Tuning an antibody against a RelE/ParE family toxin

The target is a RelE/ParE family toxin from a type II toxin-antitoxin system in Idiomarinaceae. The site spans a helix, the loop after it and a neighbouring strand, with hydrophobic side chains among polar and charged ones.

Target sequence: MAYKLSSLAAEDFAEIYEYTLVNFGELHAQSYLLDLEKIMDLLVSSPMIGYECDDISEGVRRFNHNHHALFYRIIKKDNLSSDVVIVRILHQQMNPHLYFPS

Starting antibody Fv: VH: QVQLQESGPGLVKPSQTLSLTCTVSGGSISDEKDIWSWIRQPPGKGLEWIGVINVKGNALYSPSLKSRVSISWDTSKNQFSLKLSSVTPADTAVYYCARIDFKDGSAVFEYWGQGTMVTVSS VL: QSALTQPPSVSGTPGQSVTISCAGANNPLFPGYSRSWYQQLPGTAPKLMIYKNSKRPSGIPDRFSGSKSGNTASLTISGLQAEDEADYYCASPDSDVPGVFGTGTKLTVL

Backbone model:
């Protein structure tokens, strides 16, 4: 299994890096993004670990990390193989309903 | 039927490293989706999650213990281990290993070892 | 580290119903996160009693029921029996992998 970032999640990831870099410096920004990547690796290998958030968007799961929440989907590719798509990475103070179409 | 058993020394001196092993037996224990956890309970107090690991070695730790803890998996022995460095008397607890199961898409701790008491004392 | 608050103790007499609350305060788990409940008999490991707010694993008597309203979950034990005397913990997902346990409640059967 492998993970992919949606275009919006890739923008979210870049914005988190830039914000952290500007406010906390390069070492902290690199460390925070490495931790996010470790979480994405965990989600790829154990995708059922995240919390089901069908009330936000059907089939979406959520996993919190520090000040952010990773929202993702499990996508069946063929037979028994699956991928994980990170659909958004939002600050935990944000209302996620505003970032998923109904 | 999955069974878990903790093992390790019951007494550890302050500043040393606490080292425990969980031996997993029975059932299908090599499923790549399985997630394994350490949890502790100080005497007379509540349960405290320590961390998790999967069989691929991806681990995540409680923020309060992250700087002192590591969890590792030995697939050849069907064992996973806890190391907690620089222990103090506050680390005295019953240590449990557990497996995380998914029931209707929800993660739960369904299978637990019987627990092992670790005392940190001079 | 616990963001789930339970009363330290509750008590009841045989045949009564008791309710144990589990409130998330200052917790990113609100709302939408489910609760699970564990029973811990003295000297033993915890046992799963309720998952997904209200579901019982196979073998758990239906006198154990769970519910959740907003940020607060409840475990109700009807027809209380002496064997129900134990510690009870709620749990929920959090920023840590599903390891947020409540503060625990000692149930005494009088």
């Amino acid at each position: 299994m492998a993970y992919k970032l949606s275009s919006l999640a890739a923008e979210d990831f870049a914005e988190i890096y830039e914000y952290t870099l500007v406010n906390f410096g390069e070492l902290h920004a690199q460390s925070y993004l490495l931790d996010l990547e470790k979480i994405m690796d965990l989600l790829v290998s154990s995708p059922m670990i995240g919390y089901e958030c069908d009330d936000i968007s059907e089939g979406v799961r959520r996993f919190n990390h520090n000040h952010h929440a990773l929202f993702y989907r499990i996508i069946k590719k063929d037979n028994l193989s699956s991928d994980v798509v990170i659909v958004r990475i939002l600050h935990q103070q944000m209302n996620p309903h505003l970032y998923f179409p109904s | 039927q999955v069974q878990l058993q903790e093992s390790g020394p019951g007494l550890v001196k302050p500043s040393q490293t606490l080292s425990l092993t969980c031996t997993v037996s029975g059932g299908s224990i090599s499923d790549e989706k399985d997630i394994w956890s350490w949890i502790r309970q100080p005497p007379g107090k509540g349960l405290e999650w320590i961390g998790v690991i999967n069989v691929k070695g991806n681990a995540l730790y409680s923020p309060s213990l992250k700087s002192r803890v590591s969890i590792s998996w030995d697939t050849s022995k069907n064992q996973f281990s806890l190391k907690l460095s620089s222990v103090t008397p506050a680390d005295t607890a019953v240590y449990y290993c557990a497996r995380i199961d998914f029931k209707d898409g929800s993660a739960v701790f369904e299978y637990w070892g019987q627990g092992t008491m670790v005392t940190v004392s001079s | 580290q616990s963001a789930l608050t339970q009363p330290p103790s509750v008590s009841g007499t045989p045949g009564q119903s008791v309710t144990i609350s589990c409130a998330g305060a200052n917790n990113p788990l609100f709302p939408g996160y489910s609760r699970s409940w564990y029973q811990q008999l003295p000297g033993t490991a915890p046992k799963l009693m309720i998952y997904k707010n209200s579901k019982r694993p196979s073998g758990i008597p239906d006198r154990f029921s769970g519910s959740k309203s907003g940020n607060t979950a409840s475990l109700t034990i009807s027809g209380l029996q002496a064997e129900d005397e134990a510690d009870y913990y709620c749990a929920s997902p959090d920023s840590d992998v599903p390891g947020v346990f409540g503060t625990g409640t000692k149930l005494t059967v009088l």

All structures and binding effects here are model predictions, and experiments might disagree. HC and LC mark the antibody's heavy and light chains, each numbered sequentially.

At the start, HC loops cover the target from Ile39 to Ile49, while LC loops gather around target Tyr51. Each step makes two substitutions in the baseline, the best design so far, so their effects usually cannot be separated.

The first step changes LC Tyr33 to Lys and LC Pro93 to Gly. Both old residues rest against target Tyr51, and the tyrosine also hydrogen bonds to target Arg62 and Asn64. The variant is predicted to bind about as well as the baseline, which stays. The lysine keeps only the Tyr51 contact and the glycine has no steady partner, suggesting that those hydrogen bonds are dispensable.

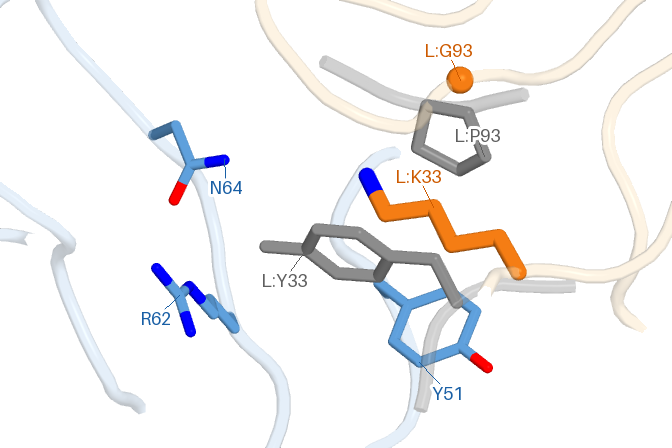
LC Tyr33 to Lys and LC Pro93 to Gly, with old side chains gray, new ones orange, and target Tyr51, Arg62 and Asn64 blue. These views use one predicted model apiece and draw its polar contacts as dashes; the description keeps to bonds found in a majority of the models.

Next come HC Asn58 to Phe and LC Leu29 to Asn. HC Asn58 lies against target Asp41 and Leu42 and hydrogen bonds to Ser45, while the leucine has no steady contact. The predicted outcome is a loss of affinity, and the pair is dropped. The variant cannot be placed reliably, so contacts offer no explanation.

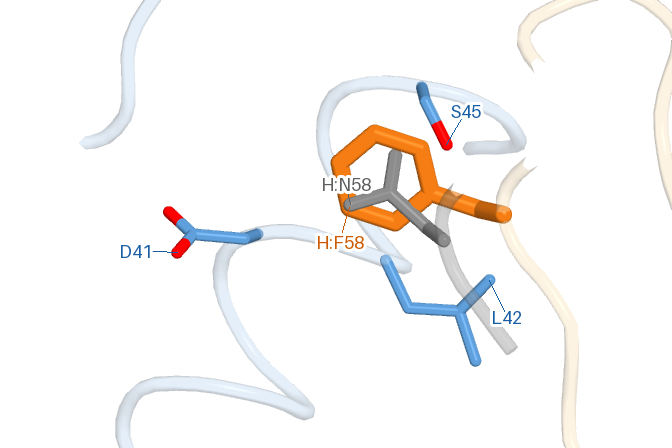
HC Asn58 to Phe, beside target Asp41, Leu42 and Ser45.

Step three changes LC Ser95 to Asn and LC Val97 to Pro in CDR-L3, where the serine meets target Asn64 and the valine grazes target Phe63. With these substitutions, the modelled hold tightens, and both are kept. Neither new residue touches the target steadily, and LC Gly32 loses a backbone hydrogen bond to target Tyr51. The contacts do not explain the gain, though proline may stiffen the loop.

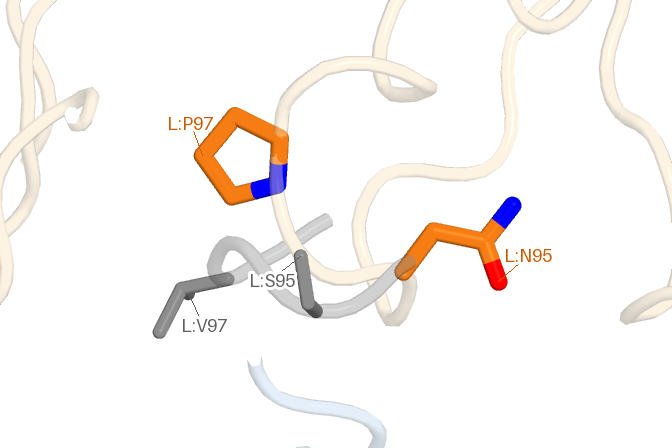
LC Ser95 to Asn and LC Val97 to Pro, with the old binder laid onto the new pose.

HC Asp104 to Trp and LC Asp94 to Thr replace acidic residues that brush target Glu52 and Tyr51, respectively. Built into the baseline, they loosen predicted binding greatly and are discarded. No dependable pose shows whether added bulk or lost charge matters.

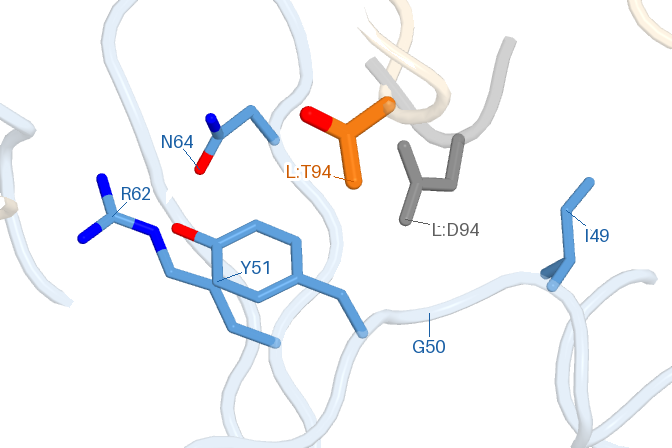
LC Asp94 to Thr, near target Tyr51, Arg62 and Asn64.

Step five pairs HC Gly105 to Lys with LC Tyr33 to Pro. The glycine, in CDR-H3, just reaches target Met48, Glu52 and Arg61, and the tyrosine leans on target Tyr51 and Arg62. Introducing the pair is expected to raise binding, and it joins the baseline. The lysine packs against Met48 and Glu52 and makes a backbone hydrogen bond with Arg61. The proline keeps Tyr51, while LC Phe30 gains target Cys53 and Ile56. A positive charge near Glu52, a reshaped CDR-L1, or both could be responsible.

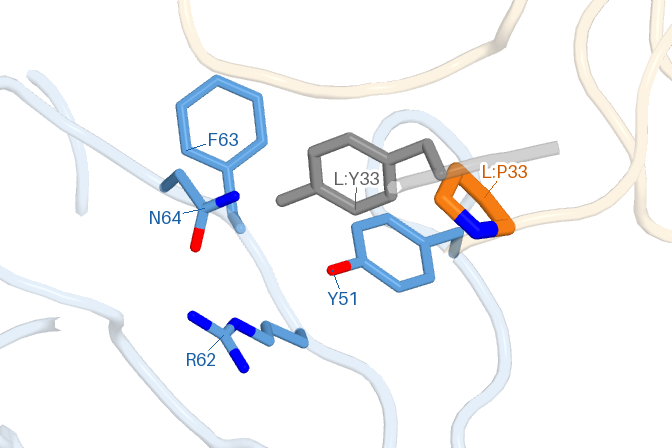
LC Tyr33 to Pro, with target Tyr51, Arg62, Phe63 and Asn64.

LC Leu29 to Val comes with LC Asn95 to Gln. The leucine now touches target Asn95 and has a backbone hydrogen bond with His97, while LC Asn95 skims target Phe63 and Asn64. The variant is predicted to match the baseline and is not adopted. The valine moves to target Gln93 and the glutamine hydrogen bonds to Asn64. LC Pro31 gains contacts as LC Phe30 loses some, so the trades may cancel.

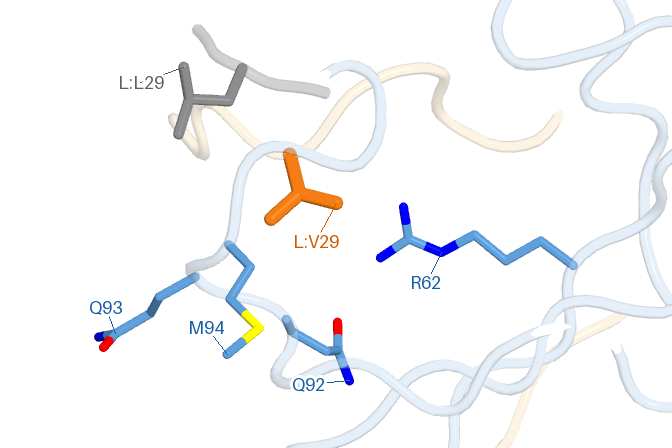
LC Leu29 to Val near target Arg62, Gln92, Gln93 and Met94, with the old binder laid onto the new pose.

Step seven makes HC Ile35 to Ser and LC Asp96 to Thr. The isoleucine, in CDR-H1, sits against target Ser46 and Ile49, and the aspartate against target His65. The prediction is a large loss of affinity, so the baseline stands. Lost hydrophobic packing may contribute, but the pose is too uncertain to tell.

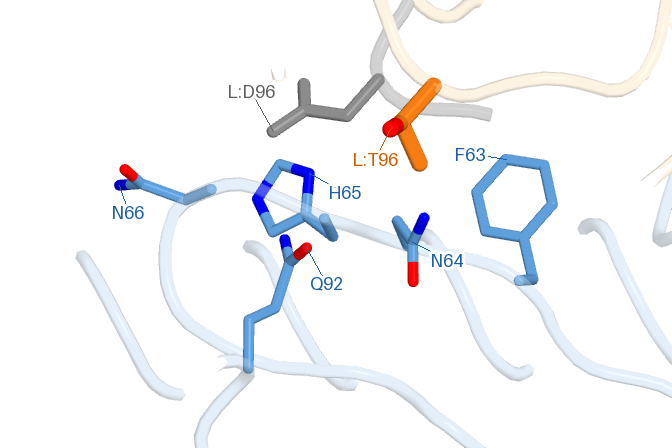
LC Asp96 to Thr near target Asn64, His65 and Gln92, with the variant laid onto the earlier pose.

HC Ile35 to Tyr and LC Leu29 to Phe put rings where the isoleucine meets target Ser46 and Ile49 and the leucine meets target Asn95 and His97. With them, the computed hold loosens sharply, and neither is kept. Again there is no trustworthy pose, so crowding is only a guess.

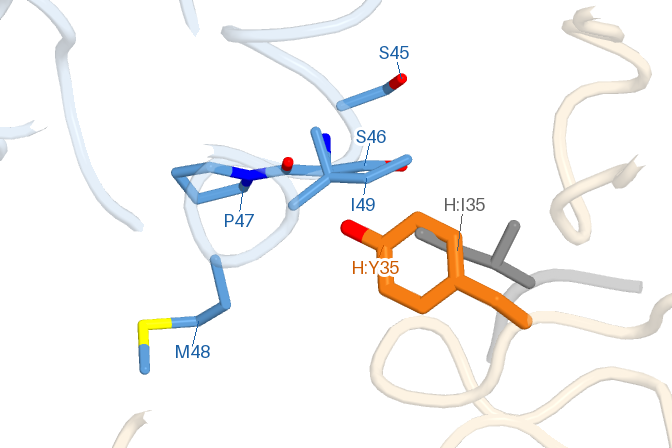
HC Ile35 to Tyr, beside the target stretch from Ser45 to Ile49.

Step nine changes HC Lys56 to Ala and LC Phe30 to Val. The lysine rests on target Ser45, and the phenylalanine contacts target Tyr51, Cys53, Ile56 and Arg62. Placed in the baseline, the pair weakens predicted binding and is set aside. The alanine hardly reaches Ser45, and the valine touches target Pro96 instead of the old patch, probably because it cannot span what the ring covers.

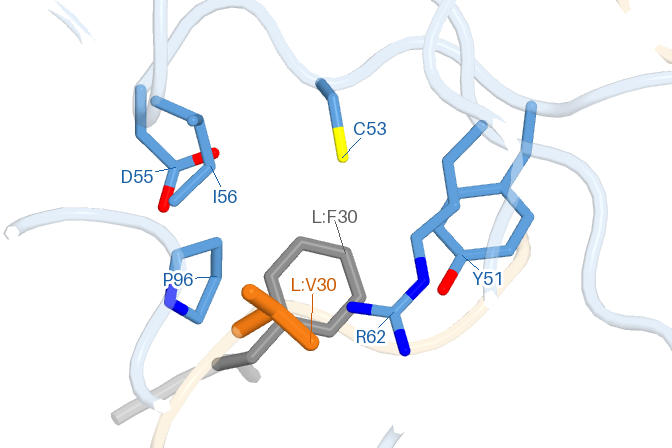
LC Phe30 to Val, with target Tyr51, Cys53, Ile56, Arg62 and Pro96.

Next are HC Asn54 to Thr and LC Pro33 to Met. The asparagine hydrogen bonds to target Ser45 and Ser46, and the proline lies on target Tyr51. Introducing them is expected to lower binding, so the baseline remains. The pose shifts, the threonine touches Ser45 without either bond, and the methionine makes only glancing contacts. New contacts elsewhere apparently fail to compensate.

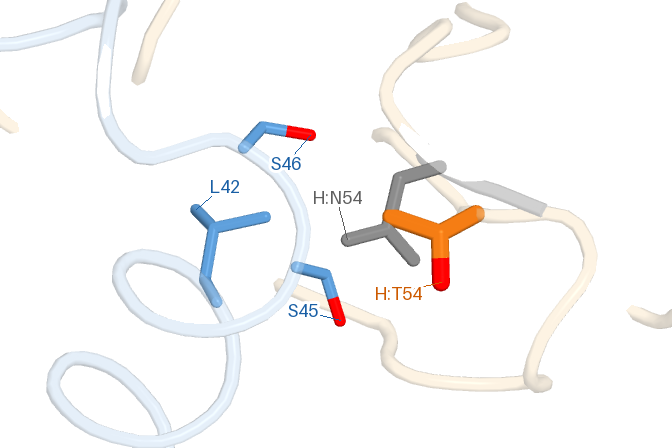
HC Asn54 to Thr, beside target Leu42, Ser45 and Ser46.

Step eleven makes HC Ala107 to Pro and LC Pro31 to Ser. The alanine has no steady partner, and LC Pro31 grazes target Asp55. The variant is predicted to bind more tightly and becomes the baseline. The serine hydrogen bonds to Asp55 through both backbone and side chain, as proline cannot. The new HC proline brushes target Met48, Ile49 and Gly50 and may steady CDR-H3, so either substitution could help.

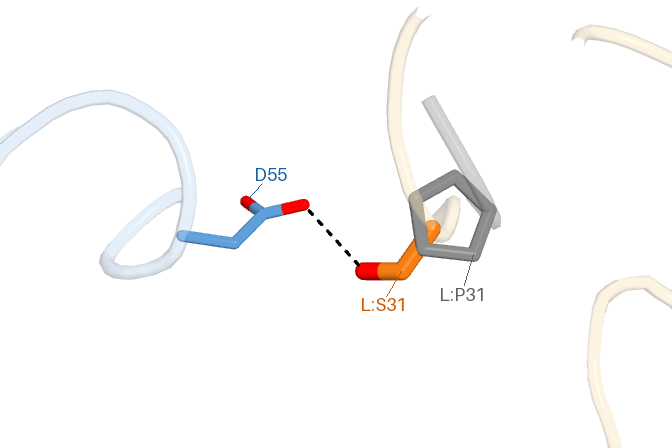
LC Pro31 to Ser, beside target Asp55.

HC Ile35 to Ala and HC Asn58 to Leu follow. The isoleucine still meets target Ser46 and Ile49, while the asparagine touches target Leu42 and bonds to Ser45. Predicted affinity is about the same, and the baseline stays. The alanine loses its contacts, whereas the leucine packs against target Asp41 and Leu42, and HC Ala59 gains a backbone hydrogen bond with target Lys38. Gains along the helix may offset a loss at the loop.

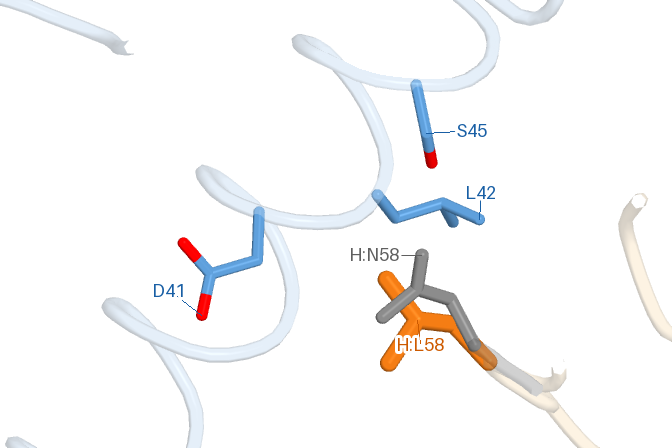
HC Asn58 to Leu, with target Asp41, Leu42 and Ser45.

Step thirteen changes HC Lys56 to Arg and LC Lys52 to Leu. The HC lysine now only skims target Ser45, and the LC lysine forms a salt bridge with target Glu52. With this pair, the modelled hold loosens, and it is dropped. The arginine settles against Ser45, but the leucine has no steady contact, making the lost salt bridge the likelier cause.

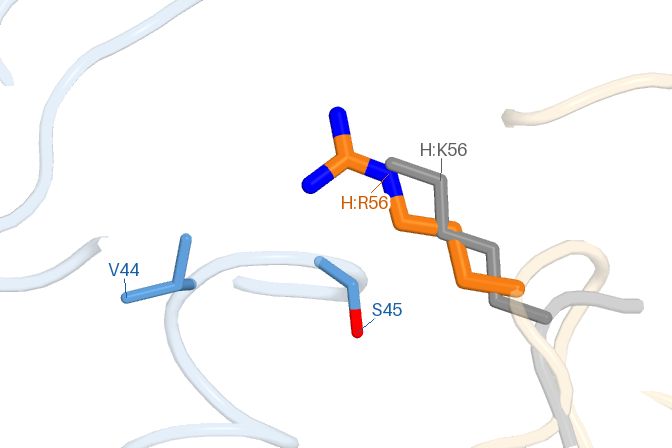
HC Lys56 to Arg, near target Val44 and Ser45.

HC Val55 to Tyr is then paired with HC Asn58 to Leu, both in CDR-H2. The valine has no steady contact, and the asparagine meets target Leu42 and Ser45. Engineered into the baseline, they tighten predicted binding and are kept. The tyrosine lies against Ser45 and hydrogen bonds to its backbone, and the leucine covers target Asp41 and Leu42, although LC Ser31 loses a hydrogen bond to target Asp55. Fuller coverage of the helix plausibly explains the gain.

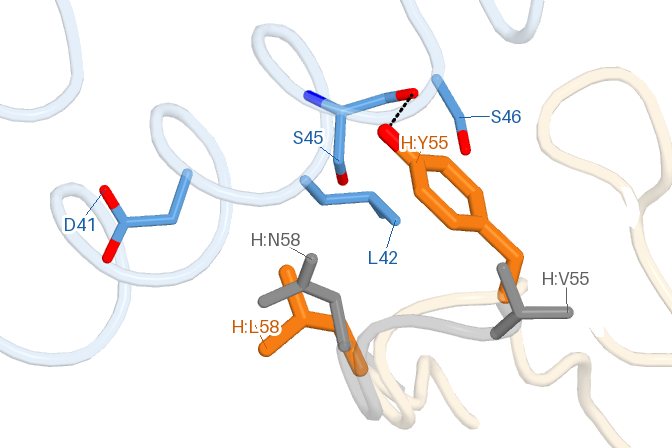
HC Asn58 to Leu and HC Val55 to Tyr, with target Asp41, Leu42, Ser45 and Ser46.

Step fifteen makes HC Val52 to Asn and HC Phe102 to Thr. The valine grazes target Ile49, and the phenylalanine covers target Met48 and Ile49. Introducing them is expected to leave binding intact, and the baseline is unchanged. The asparagine still grazes Ile49 and the threonine keeps Met48, so the ring seems not to be essential.

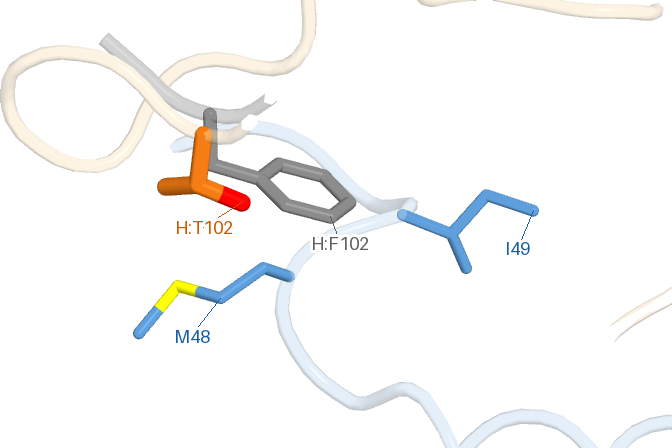
HC Phe102 to Thr, beside target Met48 and Ile49.

HC Leu60 to Gly comes with HC Phe102 to Asn. The leucine packs against target Leu42 and Phe63, and the phenylalanine against target Met48 and Ile49. The variant is predicted to bind far less tightly and is discarded. The pose shifts, the glycine scarcely reaches Leu42, and the asparagine keeps only Met48. Since losing the ring is tolerated in the previous step, removing the leucine is the stronger suspect.

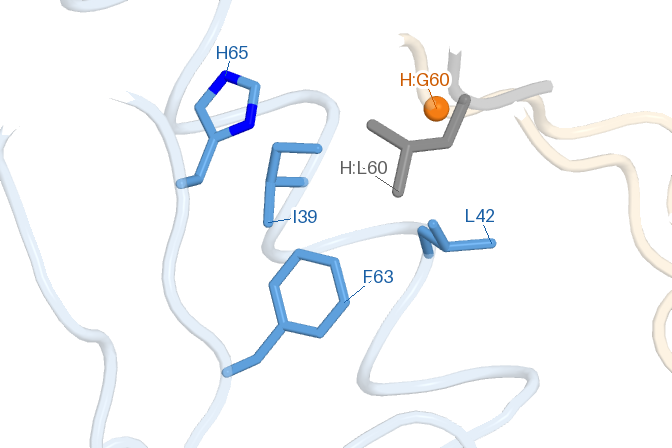
HC Leu60 to Gly, with target Ile39, Leu42, Phe63 and His65.

The best design comes from step fourteen and is predicted to bind far better than the start. It carries HC Tyr55, Leu58, Lys105 and Pro107, and LC Ser31, Pro33, Asn95 and Pro97.

Final sequence: VH: QVQLQESGPGLVKPSQTLSLTCTVSGGSISDEKDIWSWIRQPPGKGLEWIGVINYKGLALYSPSLKSRVSISWDTSKNQFSLKLSSVTPADTAVYYCARIDFKDKSPVFEYWGQGTMVTVSS VL: QSALTQPPSVSGTPGQSVTISCAGANNPLFSGPSRSWYQQLPGTAPKLMIYKNSKRPSGIPDRFSGSKSGNTASLTISGLQAEDEADYYCASPDNDPPGVFGTGTKLTVL

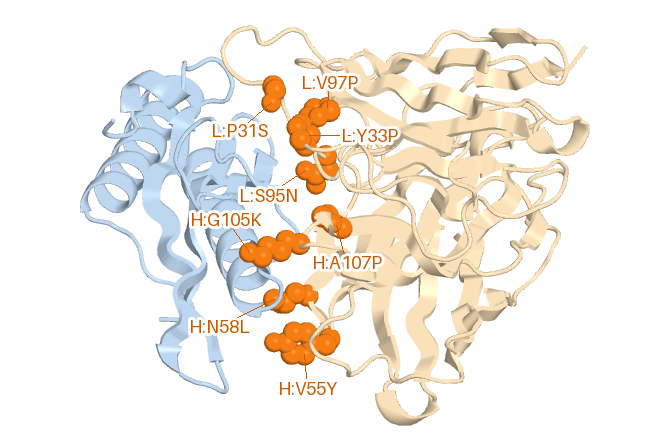
The final complex, with the target pale blue, the binder pale orange and side chains that differ from the start as orange spheres.

Along the target's helix, the predictions favor leucines at HC 58 and 60 around target Leu42, with hydrogen bonds from HC Asn54 and Tyr55 near target Ser45. Along the loop, they favor HC Ile35 against target Ile49, and lysines at HC 105 and LC 52 beside target Glu52. LC Phe30 supplies a ring for target Ile56 and Arg62, and compact prolines at LC 33 and 93 suffice against target Tyr51. HC 102 appears more forgiving.

Allowing for the paired substitutions, the predictions argue against stripping the side chain from HC 60, shrinking LC Phe30, or giving up the polar bonds of HC Asn54 and LC Lys52. Rings at HC 35 and 58 and serine at HC 35 also appear only in variants predicted to bind worse, although alanine at HC 35 is tolerated alongside HC Leu58.